# Side-chain swaps in a nanobody against a barstar domain protein

The chosen site on this barstar (barnase inhibitor) domain-containing protein from Bacillota poses a mixed chemical problem. Aromatic and aliphatic side chains lie among acidic and basic ones, so a binder has to cover nonpolar surface without burying unpaired charges.

Target sequence: MNVKFSFDRVAVDRRGFTLEDVYRTIKNLFAAHGFPCISDDGVLAFEDKGHGDDFAVMWDIILSLLRSDWFLDCAASCVWEDENGVEDVLSQARETRRSVRQ

Starting nanobody (VHH): QVQLVESGGGLVQAGGSLRLSCAASGFDVSRNINAWFRRAPGKEREFVAAILVSGRSTFYTDSVKGRFTISRDHAKNTVSLQMNSLRPEDTAVYYCATISLADARTYWGQGTRVTVSA

Predicted structure:
Amino acid sequence: MNVKFSFDRVAVDRRGFTLEDVYRTIKNLFAAHGFPCISDDGVLAFEDKGHGDDFAVMWDIILSLLRSDWFLDCAASCVWEDENGVEDVLSQARETRRSVRQ
Amino acid sequence: QVQLVESGGGLVQAGGSLRLSCAASGFDVSRNINAWFRRAPGKEREFVAAILVSGRSTFYTDSVKGRFTISRDHAKNTVSLQMNSLRPEDTAVYYCATISLADARTYWGQGTRVTVSA
């Protein structure tokens, strides 16, 4: 199981951040639970450690980002993937919230 | 208000089958991530199975692959776990969980006990 992030540089710049600041913030959230970054070359990626509760812990981190306005403004993608498929988490979250807010 | 209520737990002999059900209220199961976890006596809670929003992406822990199937029923607004070829090591309290993208929260049921006898 892994999760991958990418960011809109125009949105990042508009908020007064650097891409490095954004990467560091997310790396620190995952590292606090023992999930080291496995890629940061254009796509920021993290994978499970094979522990039984990793699914819940990784989703708690993702949900914390989905509660953050800076993340919602700056994120271009948030994709959860494994051997069976790919889920566009960011698009799903945005669509669901539009429906609720109406 | 979001509520998850598990049912279908019980005592079953090794090699047998059991179907767990999770009745959801306060949200649509087809718009959220639904998962099953379990906690065996004296052990940490562990992931068992998940079905993501698209319904095409399903995940299983290695020890249950080929034996357990997660599914959703939109008409009943339920999530199910079909458990076949049960083993004594499958004995645990099984928890239904929903990861809500709308609320950005995980909701947990209270659990249903499954006991697999030799």

Structures and outcomes were both computed, and neither was checked by experiment. Numbering is sequential along each chain and follows no antibody scheme.

Initially, the binder's CDR2 loop lay against target strand residues W80, D82 and E87 and helical F55. CDR1 touched target W59, and CDR3 reached the helices bearing target L63, R67 and R97. Each step made swaps in the top binder so far, the running best.

## 1. Positions 52, 58 and 101

The first step swapped L to I at position 52 and T to L at position 58 in CDR2, and L to D at position 101 in CDR3. L52 had rested on target W80 and E87, and T58 had grazed target N84. L101 had contacted target W59, Q92 and A93, its backbone hydrogen-bonding to target R97.

The variant ranked far worse and was discarded. It could not be placed reliably on the target, leaving its contacts unknown. A carboxylate in leucine's largely nonpolar niche is a plausible cause, although no swap was isolated.

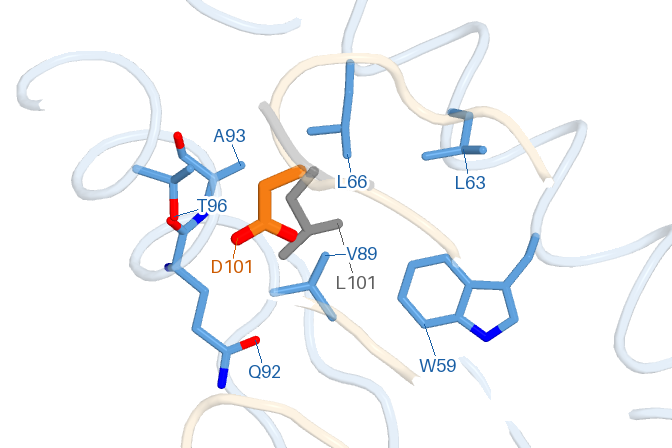
L to D at position 101, overlaid on the earlier pose near target W59, Q92 and A93, with the old side chain gray, the new one orange and target residues blue. In every panel, a dashed line is a polar contact in that particular model; some don't hold up in repeat predictions, and the text doesn't count them.

## 2. Position 54

S was swapped to K at position 54 in CDR2, where serine had hydrogen-bonded to target E87 through both side chain and backbone. Predicted binding was reduced. Lysine kept only the backbone bond, and binder L52 lost contact with target W80. The short hydroxyl apparently suited this carboxylate better than a long cation, which formed no salt bridge.

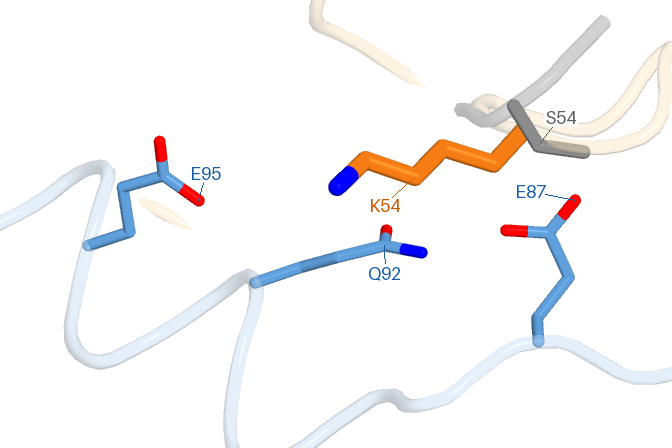
S to K at position 54, with target E87, Q92 and E95.

## 3. Positions 35, 52 and 59

This step combined A to N at position 35 in CDR1 with L to K at position 52 and F to H at position 59 in CDR2. A35 had lacked a stable contact, L52 had met target W80 and E87, and F59 had covered target F55, W80 and D82.

The combination underperformed in silico. N35 grazed target F55, K52 formed a salt bridge with target D82, and H59 hydrogen-bonded to the same aspartate. However, neither K52 nor H59 covered target W80, and binder S54 lost its backbone bond to target E87. The polar gains probably failed to repay these losses.

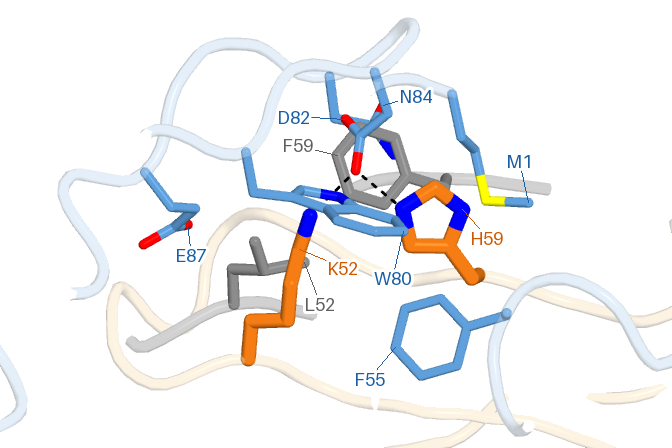
F to H at position 59 and L to K at position 52, with target F55, W80, D82 and E87.

## 4. Position 57

S became G at position 57 in CDR2, removing a hydroxyl that had bonded to target E87. Predicted binding was unchanged, and serine stayed. Glycine only brushed target G85. The lost bond may have been dispensable because binder S54 also engaged that glutamate.

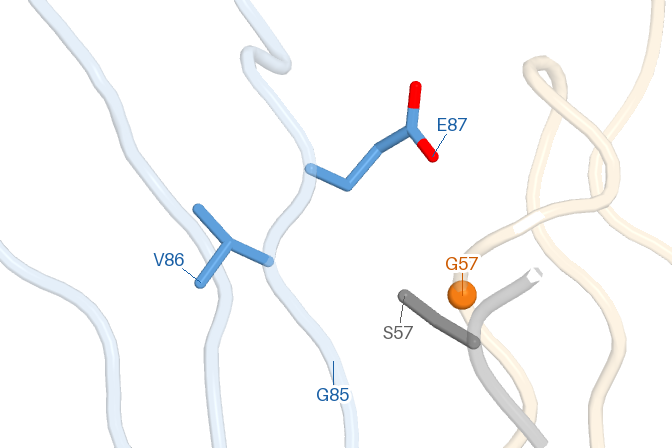
S to G at position 57, with target G85, V86 and E87.

## 5. Position 29

V was swapped to F at position 29, a CDR1 site without lasting target contact. The variant ranked about level with the running best and was not adopted. Phenylalanine also found no partner, which probably explains the tie.

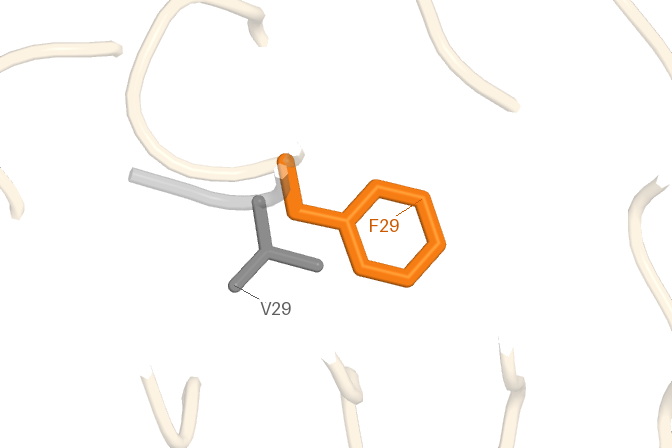
V to F at position 29, with no target residue near enough to draw.

## 6. Position 104

A became G at position 104 in CDR3. Alanine had nestled against target L66 and R67, with a backbone hydrogen bond to the latter. The modelled interaction was about as strong as before, so alanine remained. Glycine kept the bond but lost the packing. Elsewhere, binder R56 gained a bond to the backbone of target V86 while binder L101 lost its bond to target R97, changes that may have offset each other.

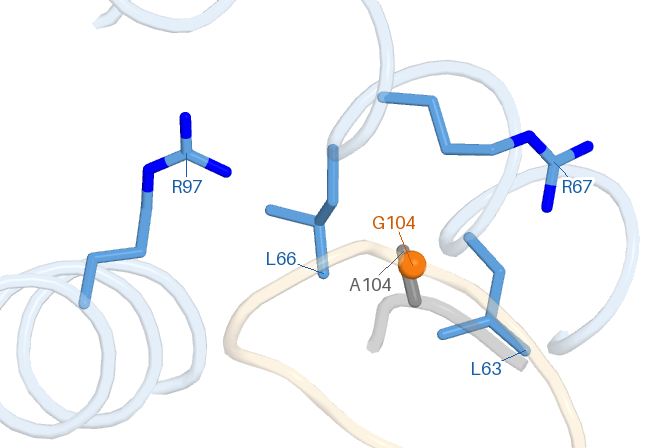
A to G at position 104, with target L63, L66, R67 and R97.

## 7. Position 53

The swap was V to L at position 53 in CDR2, where valine had leaned on target Q92. The result was inferior by the score. Leucine touched the same glutamine, so the contacts offer no explanation.

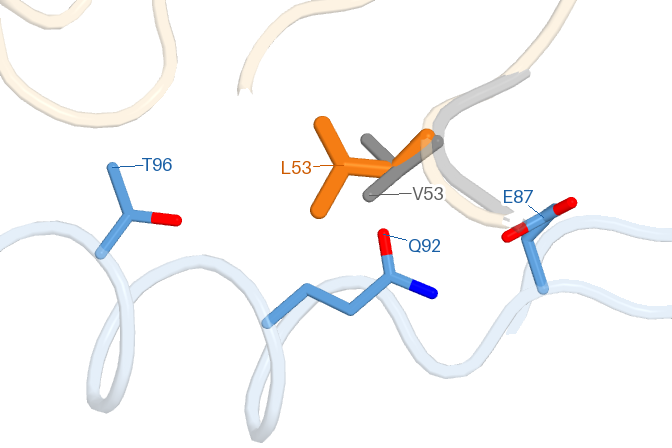
V to L at position 53, with target E87, Q92 and T96.

## 8. Position 35

A was swapped to E at position 35 in CDR1, where alanine had made no persistent contact. Predicted binding was unchanged, leaving the starting design as the running best. Glutamate merely skimmed target F55, presumably too lightly to matter.

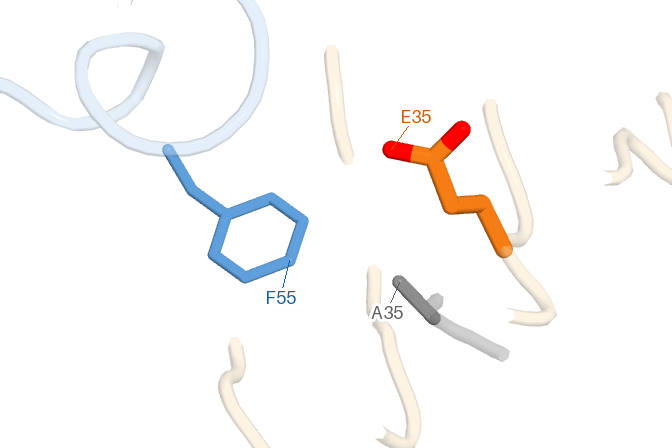
A to E at position 35, with target F55.

## 9. Position 105

R became Y at position 105 in CDR3, where arginine had lacked a regular target partner. The variant ranked better and became the running best. Tyrosine made only glancing contact with target L63, too little to explain the gain. Removing a positive charge from a loop facing target R67 and R97 may have helped.

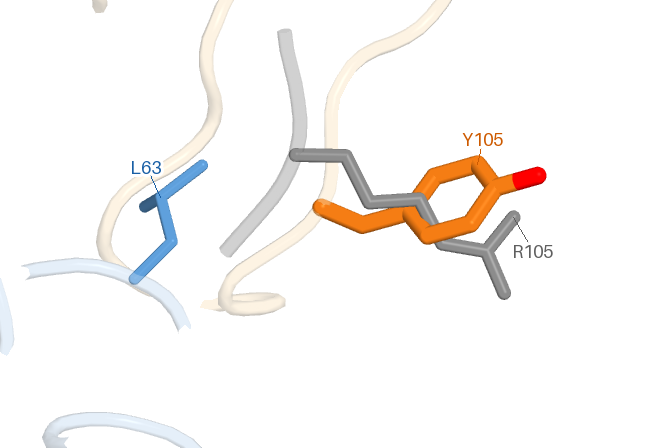
R to Y at position 105, with target L63.

## 10. Positions 33, 104 and 106

This step joined I to P at position 33 in CDR1 with A to G at position 104 and T to F at position 106 in CDR3. I33 had rested on target W59, A104 had contacted target L66 and R67, and T106 had grazed target L63.

Predicted binding was improved, and all three swaps were carried forward. P33 still met target W59, G104 retained the backbone bond to target R67, and F106 spread across target W59, D60 and L63. Binder I99 also gained contact with target F55. Broader coverage of this helix is a likely contributor, though this step could not apportion credit.

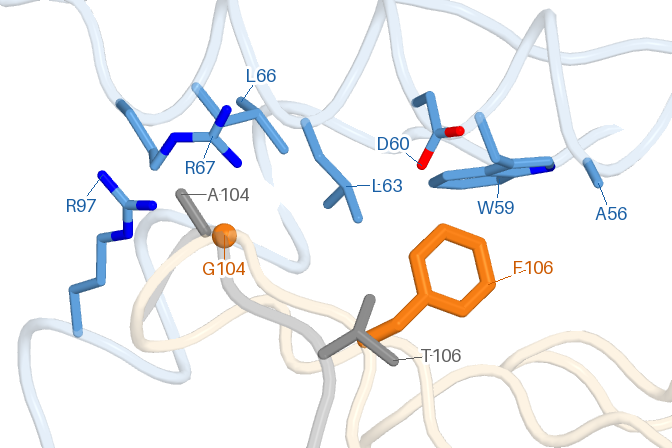
A to G at position 104 and T to F at position 106, with target W59, D60, L63 and R67.

## 11. Position 52

L was swapped to S at position 52 in CDR2, where leucine by now touched target F55, W80 and E87. The modelled interaction got weaker, and leucine stayed. Serine hydrogen-bonded to target E87 but reached neither aromatic ring. As in step 3, a polar bond seemed a poor substitute for nonpolar packing.

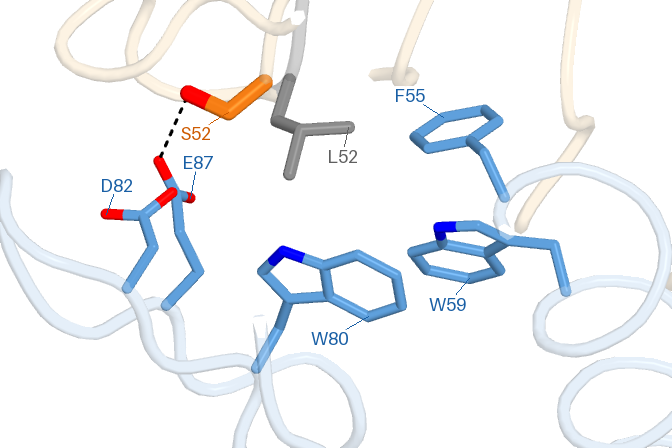
L to S at position 52, with target F55, W80 and E87.

## 12. Position 99

I became L at position 99 in CDR3, where isoleucine had lain against target F55, W59 and L63. This variant outperformed the running best in silico and replaced it. Leucine kept target W59 and L63 but lost F55, so added contact was not the explanation. Moving the branch point away from the backbone may have eased the fit.

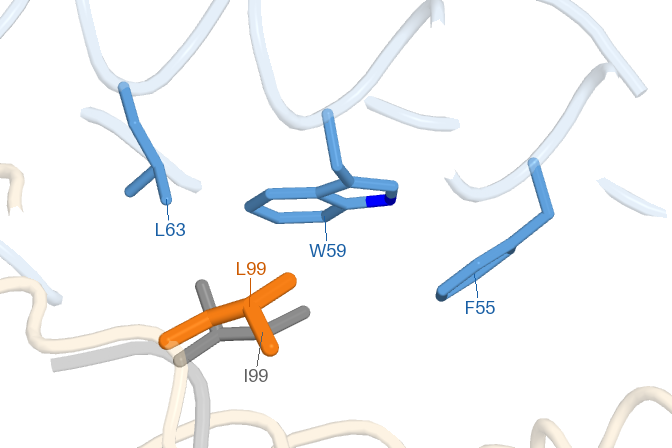
I to L at position 99, with target F55, W59 and L63.

## 13. Position 104

G was swapped to A at position 104, where glycine's backbone had bonded to target R67. The variant ranked worse and was set aside. Alanine kept that bond and regained packing against target L66 and R67, so the contacts do not account for the loss. Since the two residues had tied in step 6, any preference for glycine probably depended on the swaps adopted since, perhaps through loop shape.

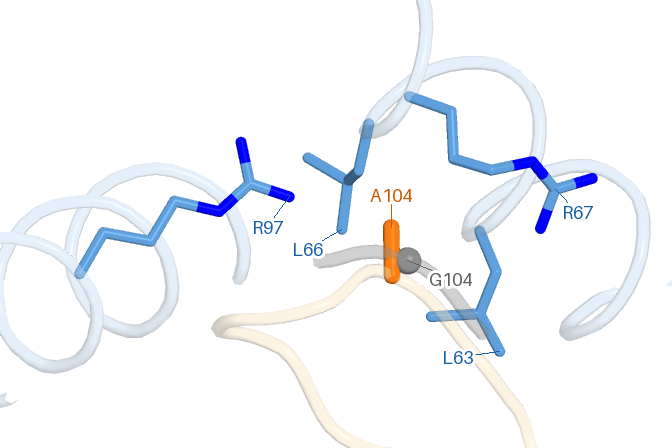
G to A at position 104, with target L63, L66, R67 and R97.

## 14. Positions 56, 100 and 104

The swaps were R to K at position 56 in CDR2, plus S to K at position 100 and G to R at position 104 in CDR3. R56 had brushed target N84, S100 had brushed target L63, and G104 had bonded to target R67.

Predicted binding was greatly reduced. K56 still grazed target N84, and K100 found no stable partner. R104 packed against and bonded to target L66 and R67, but brought its charge close to target R97, which lost its bonds to the backbone of binder L101 and A102. Repulsion and a displaced loop are plausible causes, though the swaps were not separated.

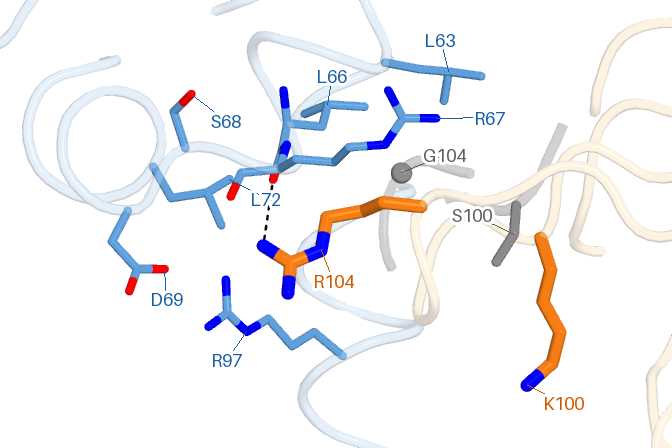
G to R at position 104 and S to K at position 100, with target L63, L66, R67 and R97.

## 15. Position 31

R became G at position 31 in CDR1, where arginine had formed a salt bridge with target E95. The ranking was essentially unchanged, and arginine was retained. Glycine only skimmed target T96. The bridge may have contributed little, as is common for ion pairs exposed to water.

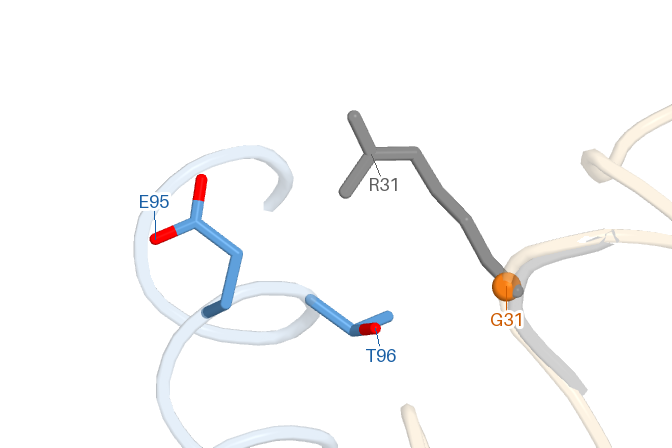
R to G at position 31, with target E95 and T96.

## 16. Positions 31, 33 and 104

This step swapped R to L at position 31, P to I at position 33 and G to A at position 104. The old residues had engaged target E95, W59 and R67, respectively.

The variant was far inferior by the score. L31 grazed target T96, I33 met target W59, and A104 added packing against target L66 and R67. Binder L52 lost target W59, and binder Y105 lost target R67. The drop exceeded that for alanine alone in step 13, suggesting a further cost from one or both CDR1 swaps.

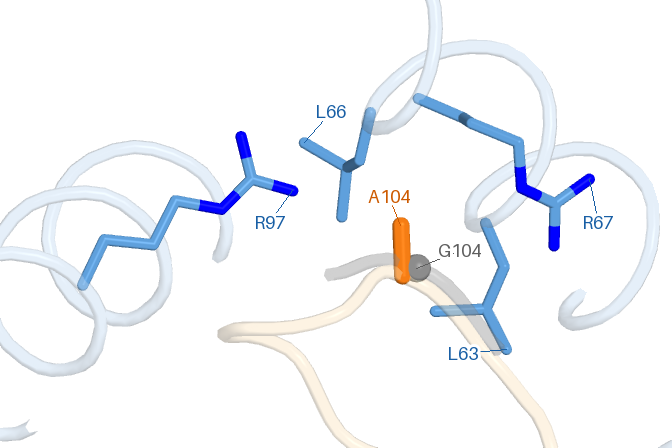
G to A at position 104 in the combined variant, with target L63, L66, R67 and R97.

## The final design and what the predictions favor

The best design overall came from step 12: QVQLVESGGGLVQAGGSLRLSCAASGFDVSRNPNAWFRRAPGKEREFVAAILVSGRSTFYTDSVKGRFTISRDHAKNTVSLQMNSLRPEDTAVYYCATLSLADGYFYWGQGTRVTVSA

It carried I to P at position 33, I to L at position 99, A to G at position 104, R to Y at position 105 and T to F at position 106. It ranked far better than the start, with a confidently predicted interface.

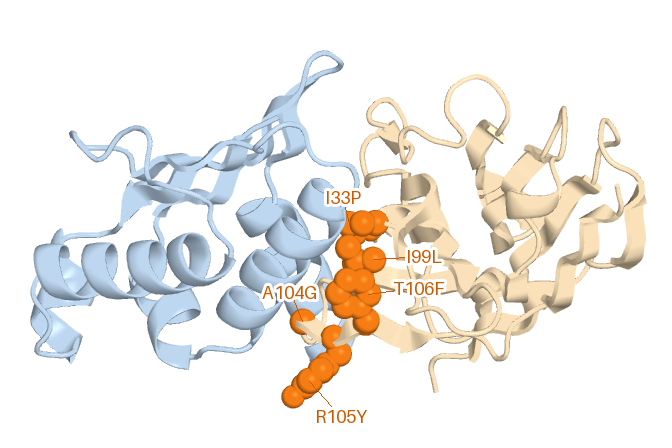
The final complex, with the target pale blue, the binder pale orange and side chains that differ from the start as orange spheres.

The predictions favored nonpolar coverage of target F55, W59, L63 and W80, supplied by binder L52 and L99 alongside P33, F47, A50, F59 and F106. Around this core, they preferred a small hydroxyl at binder position 54 for target E87, valine over leucine at 53, and tyrosine over arginine at 105. Target R67 and R97 took hydrogen bonds from the CDR3 backbone, with glycine favored at position 104 in the final loop.

They disfavored trading leucine at 52 for a polar residue, lysine at 54, and combinations that added charge to CDR3 at positions 100, 101 or 104. Extra contacts alone did not reliably improve predicted binding.